The target is a LAGLIDADG homing endonuclease from Rhizoctonia solani, possibly a single domain of it: MEIFSELFIFSLIPIKPDEDKPQRRLKRAEQAAFSLSPELTGILVGLFLGDLYVQKRKPQWNPTLKFKQGIINSQYLMHLYGLFQSYCPSAPKVHVGAPNKITGKINSYIAFHSYSLSCFNELYDLFYPNGKKVVPQNIGDLLTPSGLCYWICDDGYWDDNATFLCTNAFSLEEVNLLVKVLADKFNLKCSILRQKNGYVIRISSYSMPHLHTLVGSIIPPMMQYKVFGKS

The starting binder is an 83-residue helical miniprotein: DEEEEEEALEEFRRMQREFQLMKEAYQKREERIKASGSKGVRELLRELKRMWEMFMRNFQRRMRRFMRKHPEFMKKLFHKYLQ

A model of the two together, with the target as the first chain:
């Protein structure tokens, strides 16, 4: 693989070594020793609304967080790893598959996962009361500006001078609850648009300046185009 | 200015770590593809190279932006390197 000359400057400051951490499955006591800061909890609420896959294979096991992004979003995945790396046994891995013989498409992505940890149960139980993801009735209590930011990073897109949120997985009742929270808690004027496979939320272009005050200093650079329109 | 220098160093270390992790991830995937057998290996390696080149282009752009944003940090870094 080629290395560009500008990258030699990384040799000028020594890399801090990673902390040793188990690559193995943790014991129950070790799983119970982890906790979430309020900031990470807020971010996780947004990710639970978004793309994050949360797996609890058996009722007696603790949940695992599974992060996956297409290769074009690898910088965003690396940003997420920076936030959660102490909760994870290993670094992100690149996956590449053979081209589909009919379509020619190649399924390529980058991914990492957390340990199975008890600190994830509280959010898991709220979002997956029957094993299927729902919007919790108390989402207005849970959703913070950081959560809104990362929900946009996952499911947001920019179109027609406005930010949209994909909510295809949720019922109309759930989408109405989310719109009410966006209006009441964040003072964001939104509309619901019906699409072929569900609903999307449009945050009014009139609300964009206020959205920028809420998330503009939080949103990672590679995702700023979702609220500012530049790519 | 000590605050700006600390912010620049912290961002530099984040980029350095991200680059190292991605380089290792691509190298490990390359090794696995080469070890997997002969069918489709060439096509998979070609795709992996394309993915790596896209990553490098985006990362180089990010690095150039960092260097423009922090010219004094860069001057001190090069000065230290040359001594």
């Amino acid at each position: 693989m080629e290395i560009f000359s500008e990258l030699f400057i990384f040799s000028l400051i020594p890399i801090k070594p990673d902390e040793d951490k188990p690559q193995r499955r943790l014991k129950r006591a070790e799983q119970a020793a982890f906790s979430l800061s309020p900031e990470l909890t807020g971010i996780l609420v947004g990710l639970f609304l978004g793309d994050l896959y949360v797996q609890k294979r058996k009722p007696q096991w603790n949940p695992t967080l599974k992060f996956k992004q297409g290769i074009i979003n690898s910088q965003y995945l690396m940003h997420l790893y920076g936030l959660f790396q102490s909760y994870c046994p290993s670094a992100p891995k690149v996956h590449v598959g053979a081209p589909n013989k009919i379509t020619g498409k190649i399924n390529s992505y980058i991914a990492f996962h957390s340990y199975s940890l008890s600190c994830f149960n509280e959010l898991y139980d709220l979002f997956y009361p029957n094993g299927k993801k729902v919007v919790p009735q108390n989402i207005g209590d849970l959703l913070t500006p950081s959560g809104l930011c990362y929900w946009i990073c996952d499911d947001g897109y920019w179109d027609d001078n406005a930010t949209f949120l994909c909510t295809n997985a949720f019922s109309l009742e759930e989408v109405n609850l989310l719109v009410k929270v966006l209006a009441d808690k964040f003072n964001l004027k939104c509309s619901i648009l019906r699409q072929k496979n569900g609903y999307v939320i449009r945050i009014s272009s009139y609300s964009m300046p206020h959205l920028h005050t809420l998330v503009g200093s939080i949103i990672p650079p590679m995702m700023q185009y979702k609220v500012f329109g530049k790519s | 200015d000590e605050e700006e220098e600390e912010e620049a160093l912290e961002e530099f270390r984040r980029m350095q770590r991200e680059f190292q992790l991605m380089k290792e991830a691509y190298q490990k995937r390359e090794e696995r593809i080469k070890a997997s057998g002969s069918k489709g290996v060439r096509e998979l390696l070609r795709e992996l190279k394309r993915m790596w080149e896209m990553f490098m282009r985006n990362f180089q752009r990010r690095m150039r932006r960092f260097m423009r944003k922090h010219p004094e940090f860069m001057k001190k870094l090069f000065h230290k390197y040359l001594q």

The site on the target includes a greasy stretch near the N-terminus (Leu7, Ile9, Phe10, Leu12, Ile13), a helix bearing Met78 and Tyr81, and strands bearing Val94 and Val96. The binder's first helix runs across these, with its second and third helices alongside. All structures and binding outcomes here are computed, not measured.

## Variant 1: R29Y

With R29Y, the binder's predicted hold on the target loosens. The binder's Arg29 only grazes target Val94 and Val96, whereas tyrosine packs against Val96, Ile106 and Ser108 and hydrogen-bonds to Ser108. Binder Phe78 loses target Ile9, but the contacts do not clearly explain the decline. The starting design remains the running best.

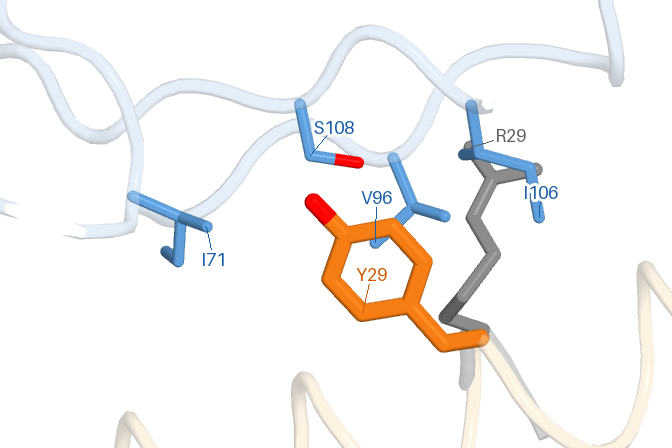
R29Y near target Val96, Ile106 and Ser108, with the old side chain gray, the new one orange and target residues blue. Only one of the repeated predictions is pictured each time, with dashes for its possible hydrogen bonds; the text follows the consensus of the predictions, so the two can differ.

## Variant 2: E43R

E43R registers as making little difference to predicted affinity. Glutamate in the binder's second helix skims target Pro99; arginine, in a shifted pose, skims Lys101. Neither engages firmly, which may be why reversing the charge matters so little. The swap is dropped.

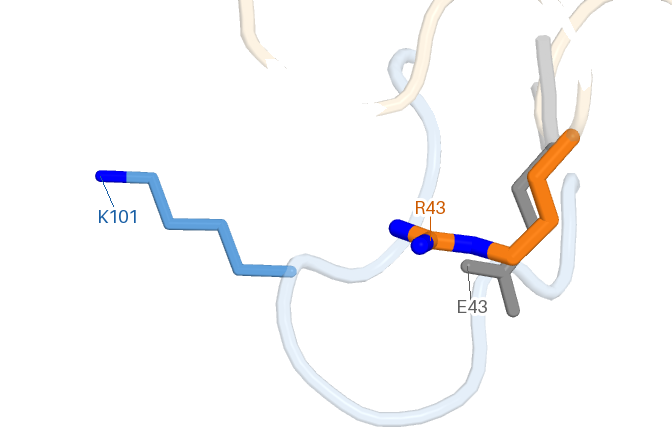
E43R beside target Lys101.

## Variant 3: Q16K

For Q16K, predicted binding deteriorates sharply versus the running best. Binder Gln16 hydrogen-bonds to the target backbone at Phe10 and Ile13 while resting against Phe10 and Ile15. Lysine replaces the neutral amide with a charge, probably a poor fit in these greasy surroundings, and no reliable pose emerges. Gln16 stays.

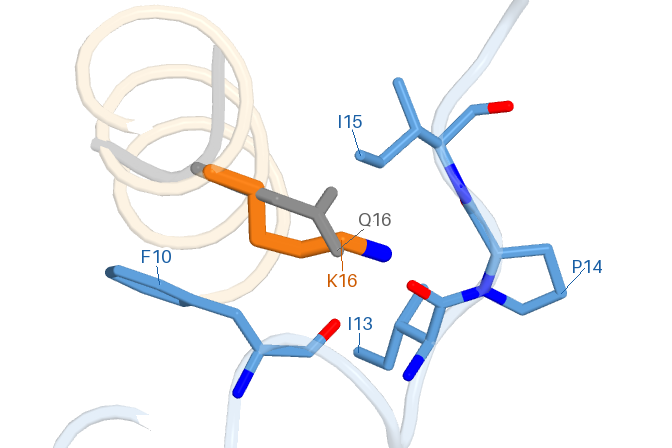
Q16K with target Phe10, Ile13, Pro14 and Ile15.

## Variant 4: Y26W

Y26W greatly weakens the binder's modelled grip. Binder Tyr26 lies against target Val94, and with tryptophan the complex cannot be placed with confidence. The larger ring may simply not fit, so tyrosine is retained.

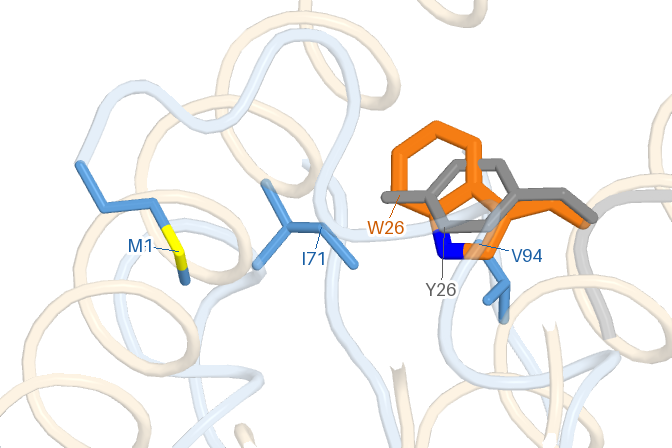
Y26W with target Met1, Ile71 and Val94.

## Variant 5: Q16N

Q16N signals a large loss of predicted affinity and is discarded. Asparagine keeps the amide of binder Gln16 but is one carbon shorter, and again there is no dependable pose. Together with the lysine result, this suggests that bonding to the target backbone at Phe10 and Ile13 takes both the amide and glutamine's reach.

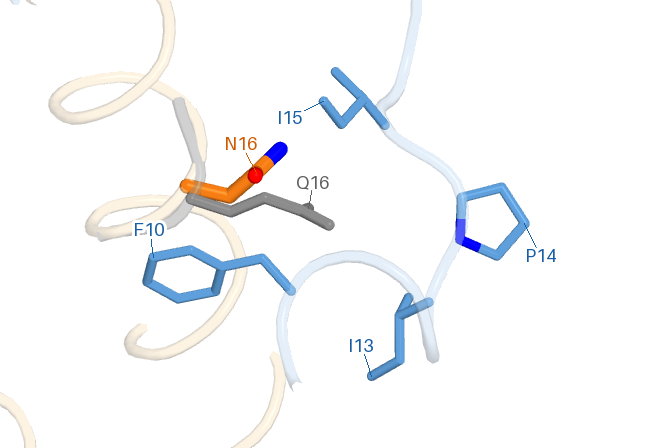
Q16N with target Phe10, Ile13, Pro14 and Ile15.

## Variant 6: M56L

With M56L, computed binding holds steady. Methionine in the binder's second helix packs against target Leu7, which the shorter leucine only brushes, while binder Arg29 picks up target Val94. Close packing from position 56 seems dispensable, but the swap brings no benefit and is left behind.

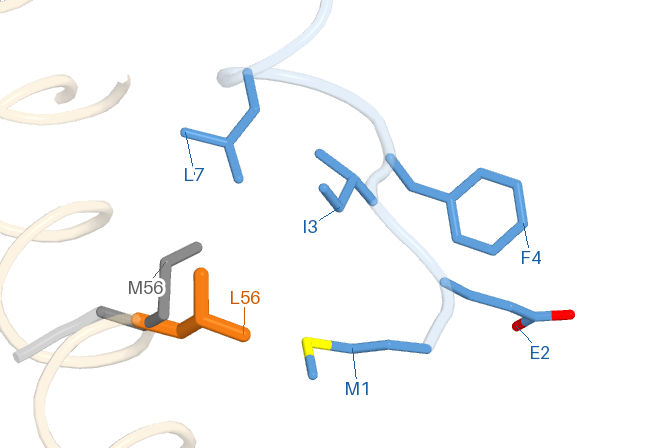
M56L with target Ile3, Phe4 and Leu7.

## Variant 7: R14L

With R14L, the predicted hold tightens. Arg14, in the binder's first helix, has no lasting target contact, but leucine settles against target Gly82. Glycine has no side chain, so it plausibly leaves room for a nonpolar neighbor. Binder Arg17, Leu21 and Met22 also gain packing against target Met78, Pro92 and Val94, respectively. This becomes the running best.

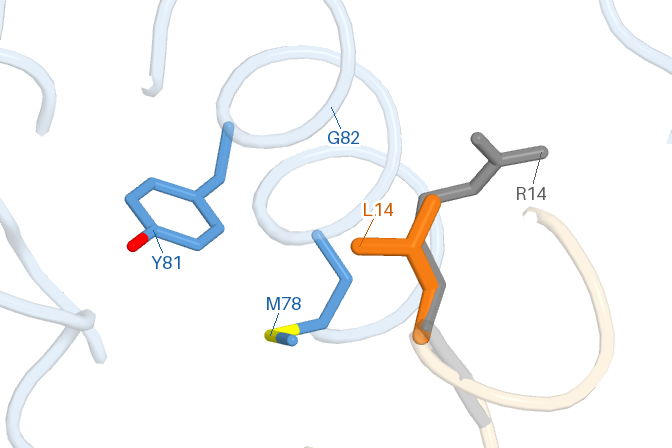
R14L with target Met78, Tyr81 and Gly82.

## Variant 8: F12E

F12E points to a steep drop in predicted affinity. Binder Phe12 nestles against target Ile9, Phe10 and Ile13; with glutamate, no trustworthy pose is found. Burying a carboxylate in place of an aromatic ring is likely too costly on this oily patch. Phe12 stays.

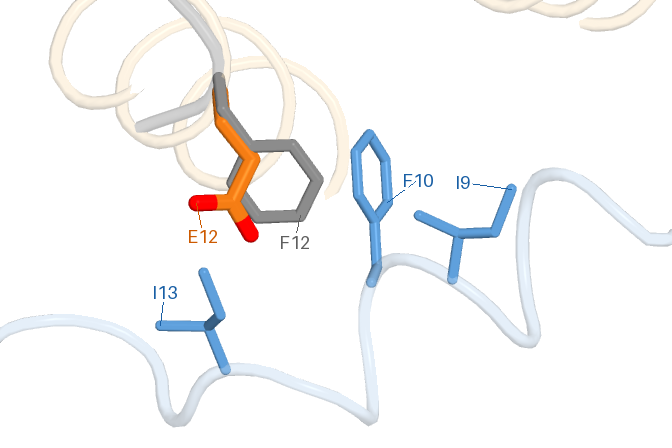
F12E with target Ile9, Phe10 and Ile13.

## Variant 9: R64K

For R64K, modelled binding stays about level with the running best. Arg64, in the binder's second helix, forms a salt bridge with target Glu6, which lysine hardly reaches. The bridge apparently adds little, as is common where water competes for the charges. The swap is not kept.

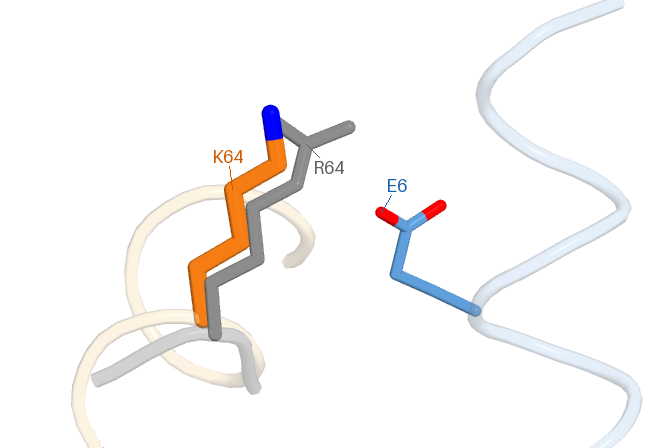
R64K beside target Glu6.

## Variant 10: M22R

M22R loosens the predicted hold severely. In the running best, binder Met22 packs against target Ile71 and Val94, while the arginine variant has no credible pose. These nonpolar side chains probably accommodate flexible methionine far better than a bulky charged group. Methionine remains.

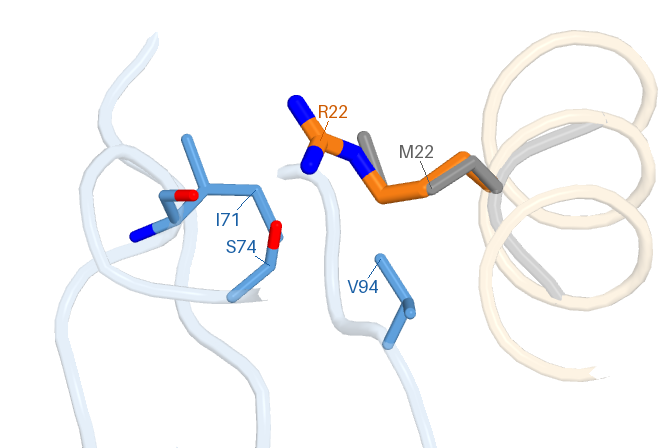
M22R with target Ile71, Ser74 and Val94.

## Variant 11: L77V

L77V looks neutral for predicted affinity. In the binder's third helix, leucine and valine both lean on target Leu12 and Ile13, so the smaller hydrophobic residue seems sufficient. The running best is unchanged.

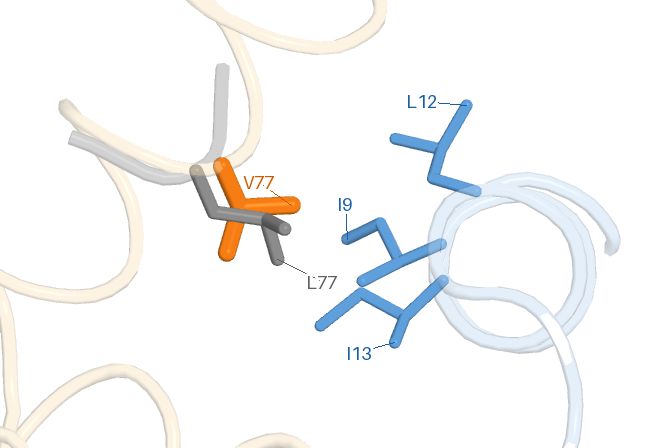
L77V with target Ile9, Leu12 and Ile13.

## Variant 12: R32K

With R32K, computed binding improves over the running best. Neither arginine nor lysine at binder position 32 touches the target consistently in this comparison. Nearby, binder Arg29 trades a backbone hydrogen bond to target Gly97 for packing against it, and binder Glu47 loses target Ile106. These shifts do not explain the gain. The running best becomes R14L+R32K.

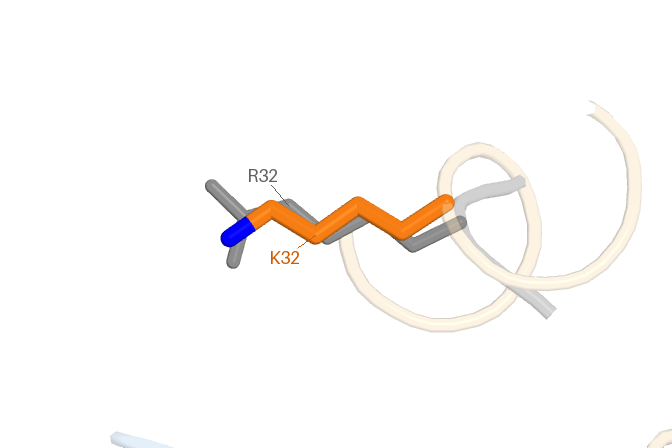
R32K, with no target residue close enough to be drawn.

## Variant 13: K28I

K28I strengthens the binder's modelled grip. Binder Lys28 makes no stable contact, whereas isoleucine packs against target Val96, a hydrophobic pairing that likely drives the gain. Elsewhere, binder Glu10 gains a hydrogen bond to target Gln85 and Leu14 reaches target Tyr81, although binder Arg13 and Arg29 lose hydrogen bonds to the target backbone. The swap joins the running best.

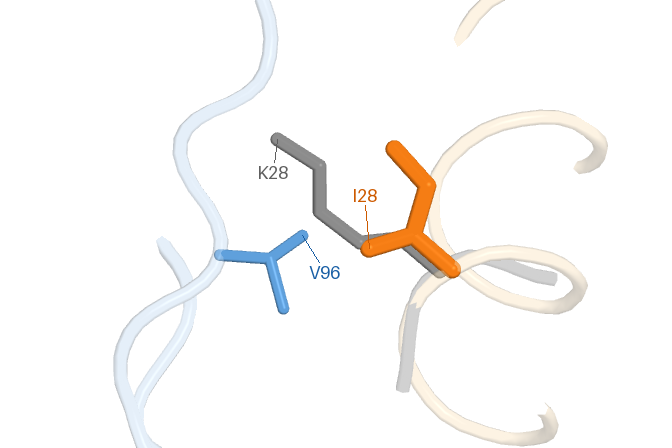
K28I beside target Val96.

## Variant 14: Q20H

Q20H registers as leaving predicted affinity essentially unchanged. Glutamine and histidine at binder position 20 both rest on target Ile15, suggesting that either can supply this contact. Glutamine is retained.

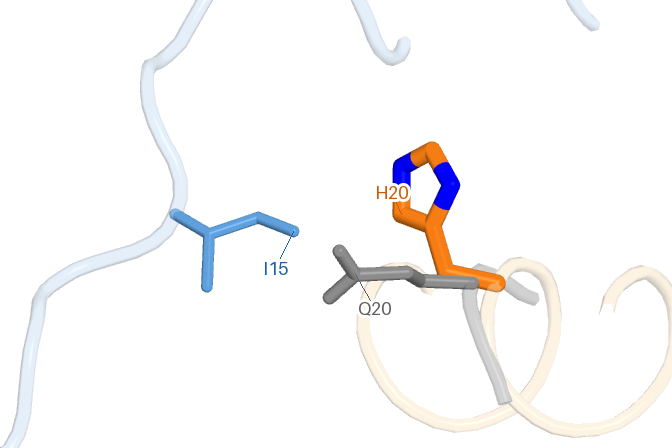
Q20H beside target Ile15.

## Variant 15: R29K

For R29K, predicted binding falls below the running best. Binder Arg29 now packs against target Val96 and Ile106; lysine keeps Val96, loses Ile106 and hydrogen-bonds to the Gly97 backbone. Binder Glu18 also loses its contacts with target Gln75. Tyrosine reaches Ile106 yet also fares worse, so that contact alone cannot explain the preference for arginine. Arg29 stays.

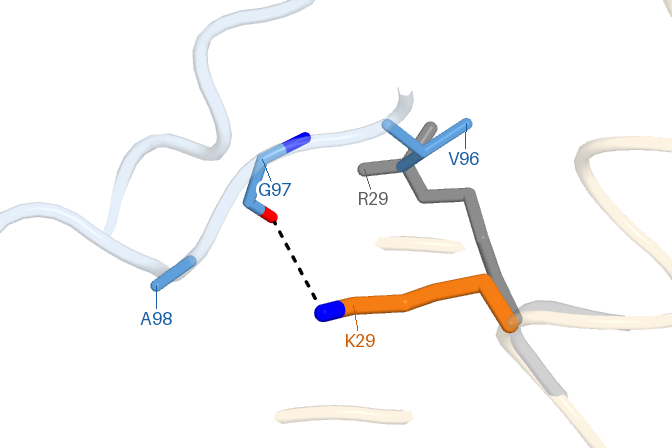
R29K with target Val96, Gly97 and Ala98.

## The final design

The best design overall carries R14L+K28I+R32K: DEEEEEEALEEFRLMQREFQLMKEAYQIREEKIKASGSKGVRELLRELKRMWEMFMRNFQRRMRRFMRKHPEFMKKLFHKYLQ

It is predicted to bind far better than the start, with a confidently modelled interface. In this final model, binder Lys32 does reach the target, hydrogen-bonding to the backbone of Val96 and Gly97, a possible clue to its earlier gain.

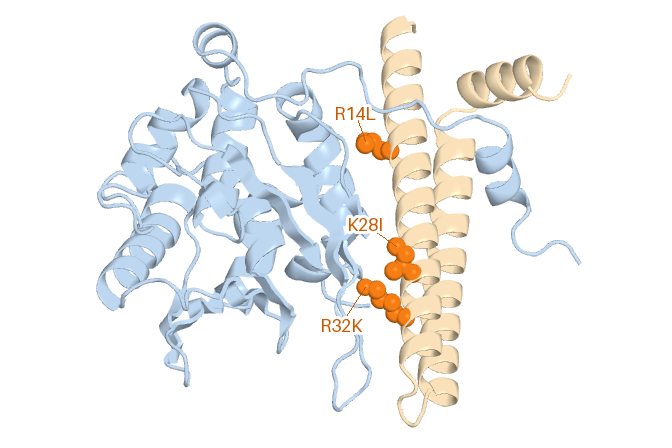
The final complex, with the target pale blue, the binder pale orange and side chains that differ from the start as orange spheres.

## What this target wants

The predictions favor an interface anchored by the binder's first helix: aromatic Phe12 on the target patch around Phe10 and Ile13, Gln16 with an amide long enough to reach the target backbone, and nonpolar Met22 against target Ile71. They reward aliphatic side chains in place of idle charged ones, with Leu14 against target Tyr81 and Gly82, and Ile28 against target Val96. For less clear reasons, they prefer arginine at binder position 29 and lysine at 32.

Binder positions 20, 43, 56, 64 and 77 tolerate the swaps tried without a predicted benefit. The changes to avoid are glutamate at 12, lysine or asparagine at 16, arginine at 22 and tryptophan at 26, with smaller predicted penalties for tyrosine or lysine at 29.